Antibody Fv variants against an XRE family transcriptional regulator

Target, an XRE family transcriptional regulator from Hyphomicrobiales: MLTTGNQLRAARGLVAMAQEALAAAAGVHVNTIRKMEAHAAGVITSPAHIVLKVQLALEAAGVEFLNHGRPGVRLQGGQSRHEGGESHDQA

Starting Fv, with heavy (HC) and light (LC) chains each numbered sequentially: VH: EVQLVQSGAEVKKPGSSVKVSCKASGYTFRDYSISWVRQAPGQGLEWMGEIFIFVGEAYYAQKFQGRVTITADESTSTAYMELSSLRSEDTAVYYCARPRTYAGALAYWGQGTLVTVSS VL: NFMLTQPHSVSESPGKTVTISCTRSSGKIIFLLYQWYQQRPGSAPTTVIYRGSRRPSGVPDRFSGSIDSSSNSASLTISGLKTEDEADYYCQSWDVPAYIRVFGGGTKLTVL

Backbone model:
Amino acid sequence: MLTTGNQLRAARGLVAMAQEALAAAAGVHVNTIRKMEAHAAGVITSPAHIVLKVQLALEAAGVEFLNHGRPGVRLQGGQSRHEGGESHDQA
Amino acid sequence: EVQLVQSGAEVKKPGSSVKVSCKASGYTFRDYSISWVRQAPGQGLEWMGEIFIFVGEAYYAQKFQGRVTITADESTSTAYMELSSLRSEDTAVYYCARPRTYAGALAYWGQGTLVTVSS
Amino acid sequence: NFMLTQPHSVSESPGKTVTISCTRSSGKIIFLLYQWYQQRPGSAPTTVIYRGSRRPSGVPDRFSGSIDSSSNSASLTISGLKTEDEADYYCQSWDVPAYIRVFGGGTKLTVL
Repeated sequence: MLTTGNQLRAARGLVAMAQEALAAAAGVHVNTIRKMEAHAAGVITSPAHIVLKVQLALEAAGVEFLNHGRPGVRLQGGQSRHEGGESHDQA
Repeated sequence: EVQLVQSGAEVKKPGSSVKVSCKASGYTFRDYSISWVRQAPGQGLEWMGEIFIFVGEAYYAQKFQGRVTITADESTSTAYMELSSLRSEDTAVYYCARPRTYAGALAYWGQGTLVTVSS
Repeated sequence: NFMLTQPHSVSESPGKTVTISCTRSSGKIIFLLYQWYQQRPGSAPTTVIYRGSRRPSGVPDRFSGSIDSSSNSASLTISGLKTEDEADYYCQSWDVPAYIRVFGGGTKLTVL
């Protein structure tokens, strides 16, 4: 789940999206993205539906959000095969 | 192992409501959304809506807006879909499904619940 | 909002190759938002392609996904057709600003 400003900024960096490009993809104003990122290590206070729009757009670009008690982001794997995993990326 | 187990088949009269349950297991329930997809006999898949449990928000296809309510109970790891003002064309198999990620493919599907609407 | 249009049916012989198209009615295709599902009679759908071209574990590499920007369509290609591939196939994408999943109408694949 997208929760912090730094997580958002890192996610954009992973997929090389400018704030304007992300705003367009999410269907929000670019000032919304700027305001969300300004929270830095703090929690984003934008309405839940706005945060969800932005998260869906970043997932469409290949980002995965890591929120198992520790905010983080990574590029979505195609379910890469590894020992003990049940999923496999064959591409 | 991820599992989605749905409530049993129902027969309903026109004008009534149905509430289908979807009990999830094998993963952290609030970390994923639950999507609801129906399929009328001989027809294609029709997306109804999705609940994003972590944020407590549900979103619906325009066709069902105002007739469908999707909810979740985190204490029982159960999602619900309620469809009101039933018509004969609502006769379908109703599936719950969990995506791989929010925008990802629906990777895990319930067994389906047949809802028959007849006079 | 947009629609995804698939052919109603396609057929081909065992060992041959079939391609199922999925044409987006408006706005440009976003490839990583495209999923493909296989559904056999009496069963729930299963994912055969996600993020446009990736295969879940257990899906053979003869299944592939692609895009054609000039026709604004995604495609599922199945090579080396087997009789077990006979099923209905659905493409699916997102309308991100609207928060909706969009399914194609489905394609019945017959393996003759």

All structures and changes in binding described here come from computation, and none has been measured.

1. LC P97I replaces a CDR-L3 proline that grazes target Ala25, Ala26, Gly27 and Lys53. Predicted affinity decreases sharply relative to the parent, meaning the best design so far, here the starting Fv. The variant cannot be placed reliably on the target. With such light contacts, the proline probably matters for the shape of its loop.

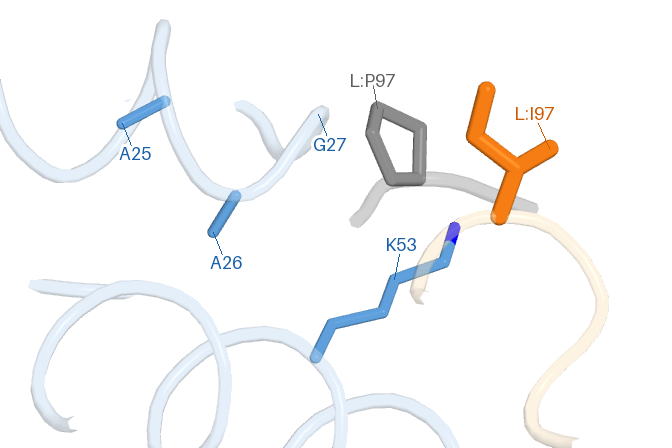
LC P97I beside target Ala25, Ala26, Gly27 and Lys53, with the old side chain gray, the new one orange and target residues blue. The close-ups each come from a single predicted structure, whose polar contacts are dashed; some don't hold up in repeat predictions, and the text doesn't count them.

2. HC E57H/G104D is combined with LC R54L. In the parent, HC Glu57 brushes target Ala48, HC Gly104 brushes target Glu59, and LC Arg54 rests on target Gly78. The set is predicted to be neutral and is not kept. HC His57 meets target His49, HC Asp104 has no stable partner, and LC Leu54 just reaches target Gln79. The Fv shifts, gaining a hydrogen bond from HC Tyr59 to the target His49 backbone but losing contacts with target Met1, Gln55 and Glu59, so gains and losses may cancel.

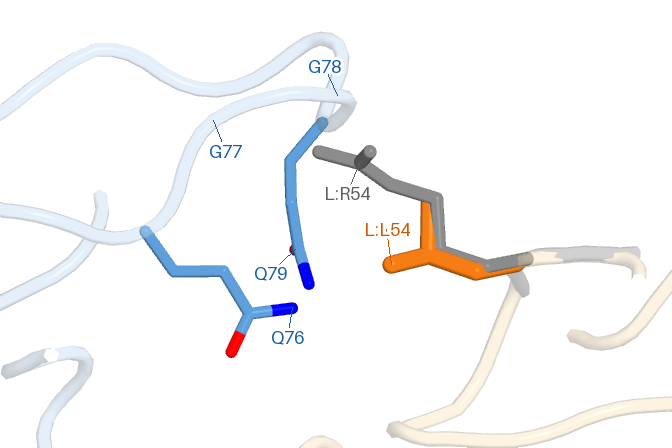
LC R54L near target Gln76 to Gln79, with the parent laid onto the new pose.

3. HC A103Y enlarges a CDR-H3 alanine that sits against target Glu59 and hydrogen bonds to it through its own backbone. The mutation is predicted to be deleterious. No dependable binding mode emerges, and a likely explanation is that the ring cannot fit where the loop runs so close to the target helix.

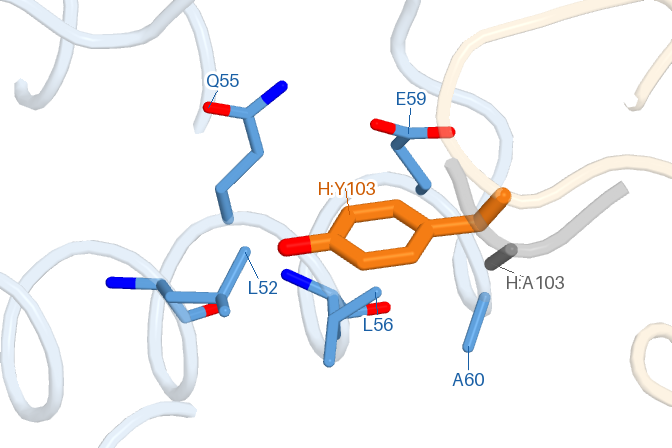
HC A103Y laid onto the parent's pose, with target Leu52, Gln55, Leu56, Glu59 and Ala60.

4. LC L33W puts tryptophan in place of a CDR-L1 leucine lying against target Ala60. A large decrease in predicted affinity follows. The modelled complex is too uncertain to give contacts, but the indole may be too bulky for this spot on the helix.

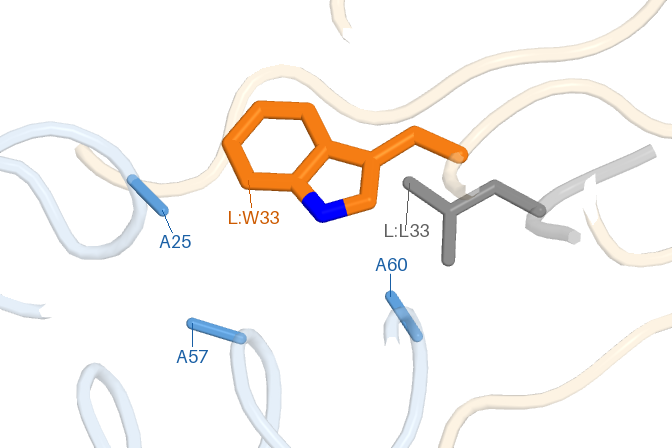
LC L33W with target Ala25, Ala57 and Ala60.

5. LC R55L changes a CDR-L2 arginine that has no lasting contact with the target. Predicted affinity is essentially unchanged, and the parent stays. The pose shifts and LC Leu55 forms a backbone-to-backbone hydrogen bond with target Ser80, which apparently adds little.

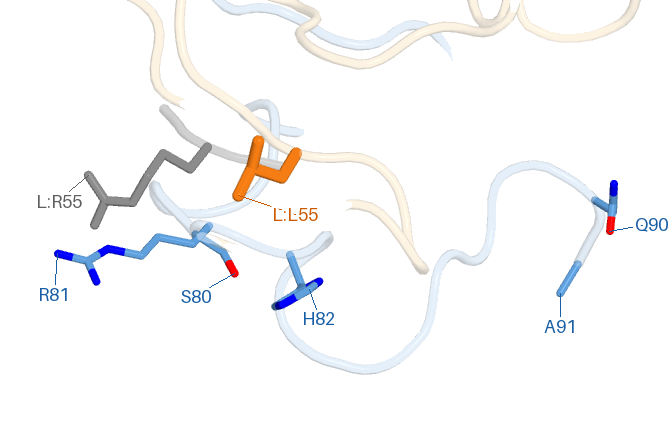
LC R55L with target Ser80, Arg81, His82, Gln90 and Ala91.

6. LC Y99K replaces a CDR-L3 tyrosine that lies across target His49, Leu52, Lys53 and Leu56 and hydrogen bonds to the His49 backbone. This is predicted to be strongly deleterious. The Fv finds no convincing placement, plausibly because a positive charge is ill suited to the target's leucines and its nearby lysine.

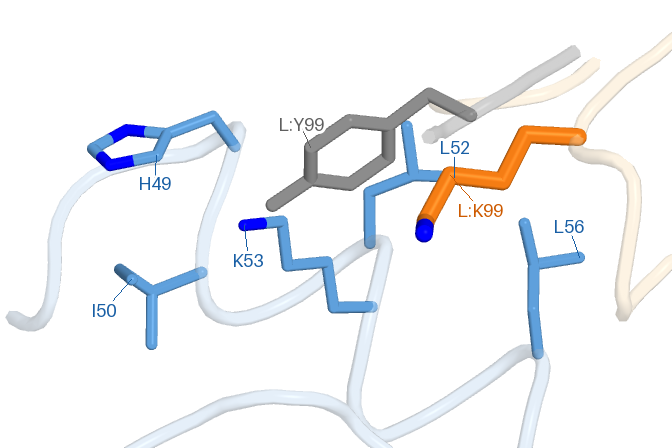
LC Y99K with target His49, Ile50, Leu52, Lys53 and Leu56.

7. HC V55F enlarges a CDR-H2 valine in contact with target Met1. Predicted affinity increases, and the variant becomes the parent. With a shift in pose, HC Phe55 keeps target Met1 and also reaches Ala48 and Val51. The ring probably buries a hydrophobic patch that valine is too short to cover.

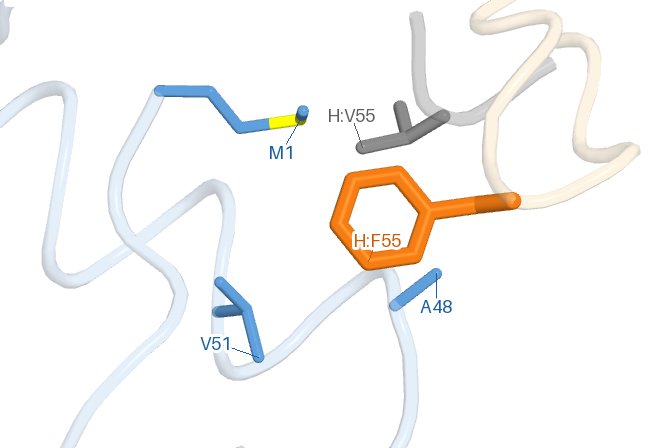
HC V55F with target Met1, Ala48 and Val51.

8. LC R55Q removes the charge from an arginine that now grazes target Ser80. The mutation is predicted to be neutral and is left behind. LC Gln55 makes no persistent target contact. A salt bridge appears between HC Arg100 and target Glu83, with no evident benefit.

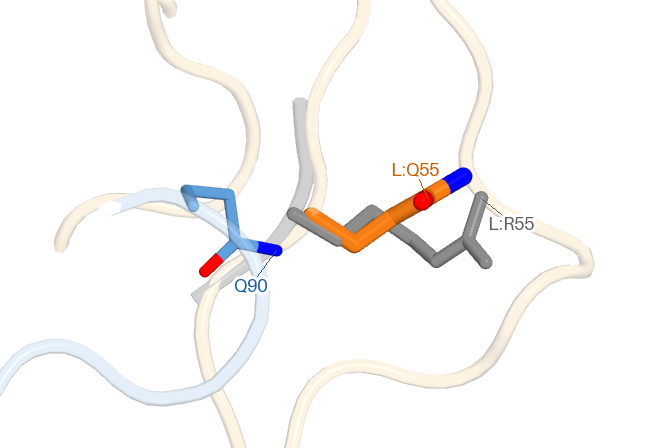
LC R55Q and target Gln90, with the parent laid onto the new pose.

9. LC P97V substitutes valine for the CDR-L3 proline, which in this parent only brushes target Lys53. Predicted affinity decreases steeply, and no reliable complex is obtained. Valine and isoleucine both lack the ring that restrains proline's backbone, supporting the idea that loop shape is at stake.

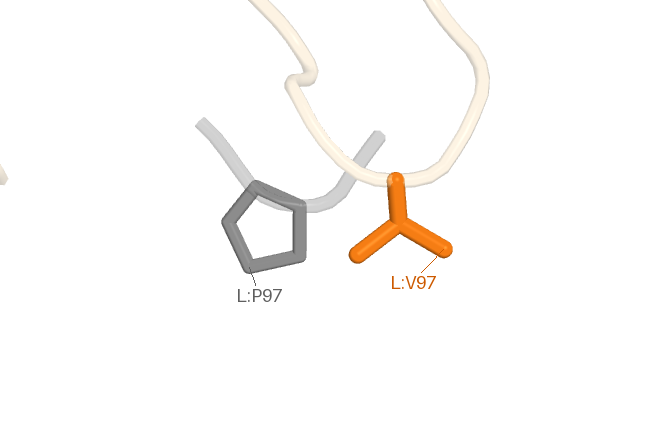
LC P97V, with no target residue close enough to be drawn.

10. HC Y59E accompanies LC L32F/R51Y. In the parent, HC Tyr59 contacts target Leu52, LC Leu32 contacts target Ala61, and LC Arg51 lies against target Gln76 and hydrogen bonds to it. Together the mutations are predicted to be highly deleterious, leaving no trustworthy pose. A charge beside target Leu52, crowding near Ala61 or loss of the Gln76 bond could each contribute, but their effects cannot be separated.

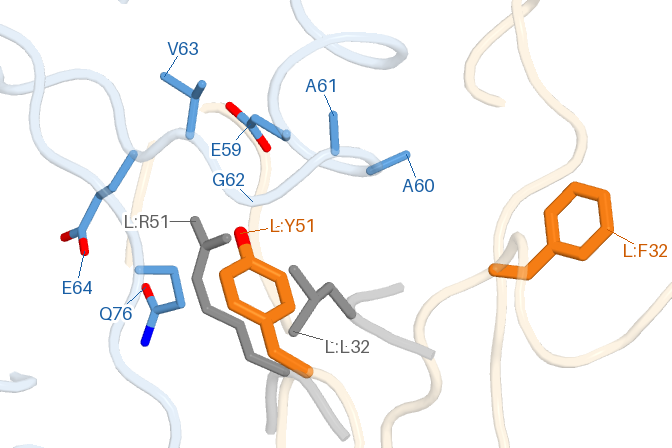
LC L32F/R51Y laid onto the parent's pose, with target Glu59 to Glu64 and Gln76.

11. LC R55N puts a short amide in place of the arginine that skims target Ser80. Predicted affinity holds level, so the parent is retained. LC Asn55 has no stable target partner. With leucine and glutamine also neutral, this side chain seems to contribute little.

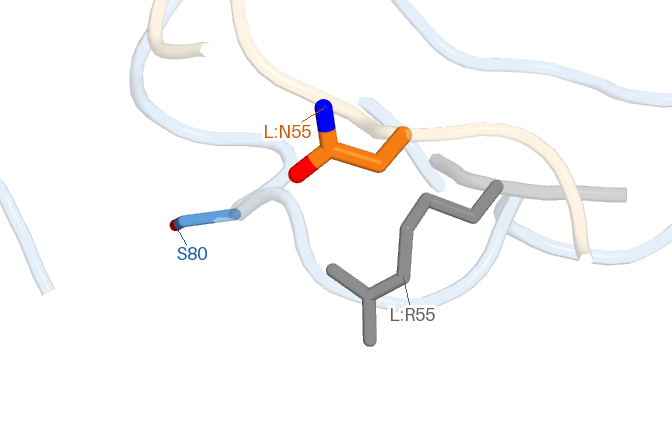
LC R55N with target Ser80.

12. LC V96I adds one carbon to a CDR-L3 valine resting on target Leu56. The mutation is predicted to be beneficial and is carried forward. LC Ile96 touches the same leucine, so the contacts alone do not explain the gain, though the larger side chain may fill the space more snugly.

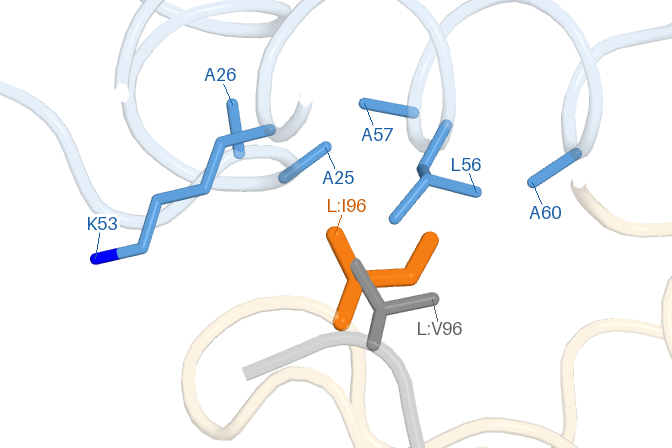
LC V96I with target Ala25, Ala26, Lys53, Leu56, Ala57 and Ala60.

13. LC W94L shrinks another CDR-L3 residue that lies on target Leu56. Predicted affinity increases, making this variant the parent. LC Leu94 only grazes that leucine, while LC Ile96 gains contact with target Ala57. HC Arg100 loses its packing and salt bridge with target Asp89, and LC Arg54 loses a hydrogen bond to target Ser87. Removing the indole may let the loop settle against the helix, outweighing these losses at the target's tail.

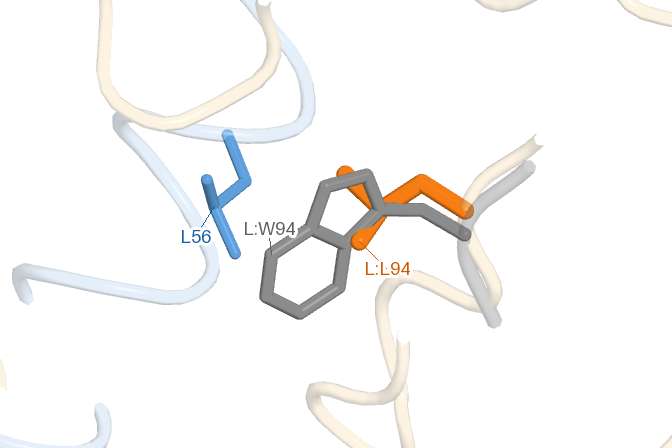
LC W94L with target Leu56.

14. HC Y102L replaces a CDR-H3 tyrosine that touches target Met1, Leu52 and Gln55, and whose backbone hydrogen bonds to target Glu59. The change is predicted to be neutral, and the parent stands. In a shifted pose, HC Leu102 keeps the Met1 contact and the backbone bond, which suggests that the ring's other contacts are dispensable.

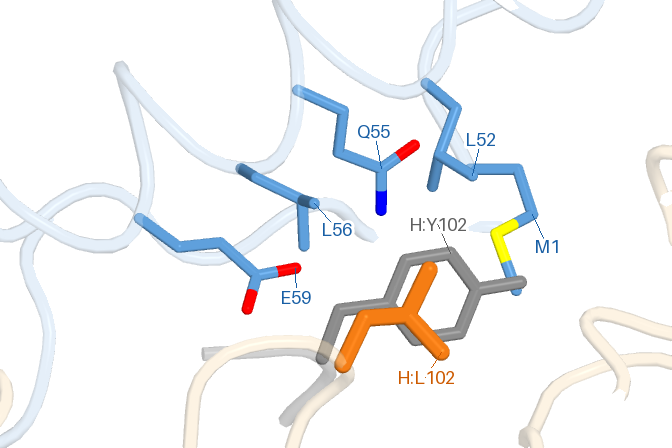
HC Y102L with target Met1, Leu52, Gln55, Leu56 and Glu59.

15. HC T28Y/Y102G/A107G alters that same tyrosine and two residues with no steady hold on the target. Predicted affinity decreases greatly. The Fv moves: HC Tyr28 meets target His68 and Gly69, HC Gly107 stays out of contact, and HC Gly102 only skims target Met1, Gln55, Glu59 and Phe65. HC Thr101 and Ala103 both lose their hydrogen bonds to target Glu59, and Ala103 its packing there too. The glycines may loosen CDR-H3 and strip away hydrophobic contact, although no single mutation can be blamed.

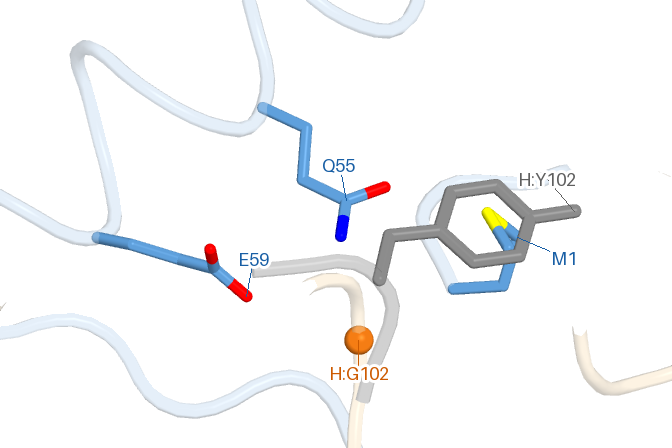
HC Y102G with target Met1, Gln55 and Glu59, the parent laid onto the new pose.

16. HC A103W introduces tryptophan at the alanine that nestles against target Glu59 and bonds to it through the backbone. It is predicted to be severely deleterious. No credible pose results, as with tyrosine, and the greater penalty for the larger ring fits a site with little room.

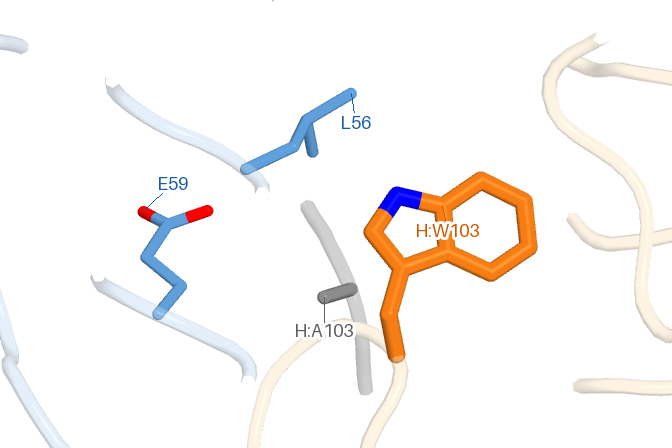
HC A103W with target Leu56 and Glu59.

17. HC E57L/Y102L is paired with LC Y99V. HC Glu57 lightly touches target Ala48 and His49, HC Tyr102 engages target Met1, Leu52, Gln55 and Glu59, and LC Tyr99 spans target His49, Leu52, Lys53 and Leu56. Predicted affinity increases, and all three mutations are kept. HC Leu57 sits against target Ala48 and His49, and HC Leu102 retains target Met1 and the bond to Glu59. LC Val99 keeps target Lys53 and Leu56 but gives up the His49 hydrogen bond. Elsewhere, HC Ala103 reaches target Leu56, LC Pro97 meets target Gly27, and HC Tyr108 hydrogen bonds to the target Ala91 backbone. Since HC Y102L alone is neutral, the gain probably involves one or both of the other mutations, perhaps through closer nonpolar packing along the helix.

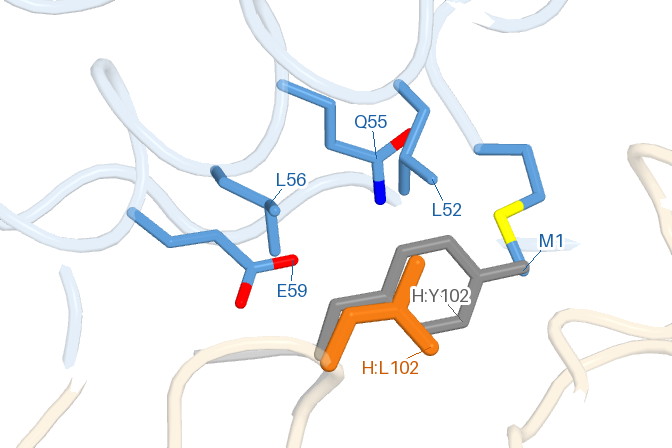
HC Y102L in the combined variant, with target Met1, Leu52, Gln55, Leu56 and Glu59.

Variant 17 is the best overall, with predicted affinity far above that of the starting Fv and a confidently modelled interface. It carries HC V55F/E57L/Y102L and LC W94L/V96I/Y99V.

Final sequence: VH: EVQLVQSGAEVKKPGSSVKVSCKASGYTFRDYSISWVRQAPGQGLEWMGEIFIFFGLAYYAQKFQGRVTITADESTSTAYMELSSLRSEDTAVYYCARPRTLAGALAYWGQGTLVTVSS VL: NFMLTQPHSVSESPGKTVTISCTRSSGKIIFLLYQWYQQRPGSAPTTVIYRGSRRPSGVPDRFSGSIDSSSNSASLTISGLKTEDEADYYCQSLDIPAVIRVFGGGTKLTVL

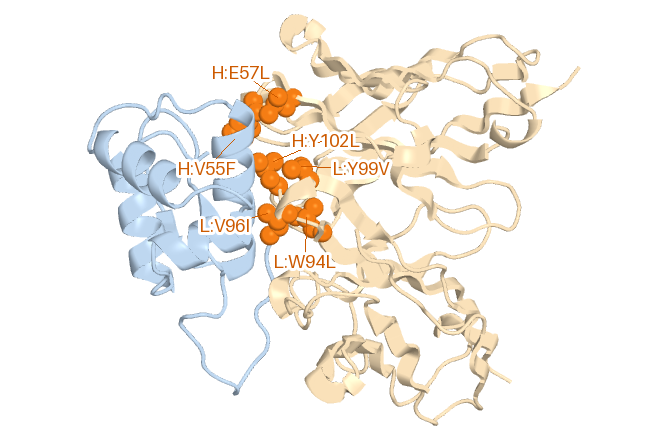
The whole final complex, with the target pale blue, the binder pale orange and side chains that differ from the start as orange spheres.

The predictions favor a binder that covers target Met1 and the helix from Ala48 to Ala60 with well-fitted hydrophobic side chains. In CDR-H2, HC Phe55 spans target Met1, Ala48, Val51 and Leu52, alongside the aromatic HC Phe52, Phe54 and Tyr59. Around target Leu56, aliphatic LC Leu94 and Ile96 are preferred. HC Leu57 and LC Val99 fit this nonpolar pattern, though they are supported only in combination, and HC position 102 accepts leucine or tyrosine.

The central polar anchor appears to be target Glu59, held by HC Thr101 and the backbones of HC Leu102 and Ala103. Toward the target's tail, LC Arg51 bonds to target Gln76 and HC Arg100 pairs with target Asp89 in the final model, but tail contacts vary between designs, and LC position 55 tolerates every replacement tried.

The predictions also favor keeping LC Pro97 and a small residue at HC 103. They argue against aromatic rings at HC 103, tryptophan at LC 33 and lysine at LC 99. Less certainly, because the evidence comes from combined mutations, they discourage adding glycines to CDR-H3 or changing HC Tyr59, LC Leu32 and LC Arg51 together.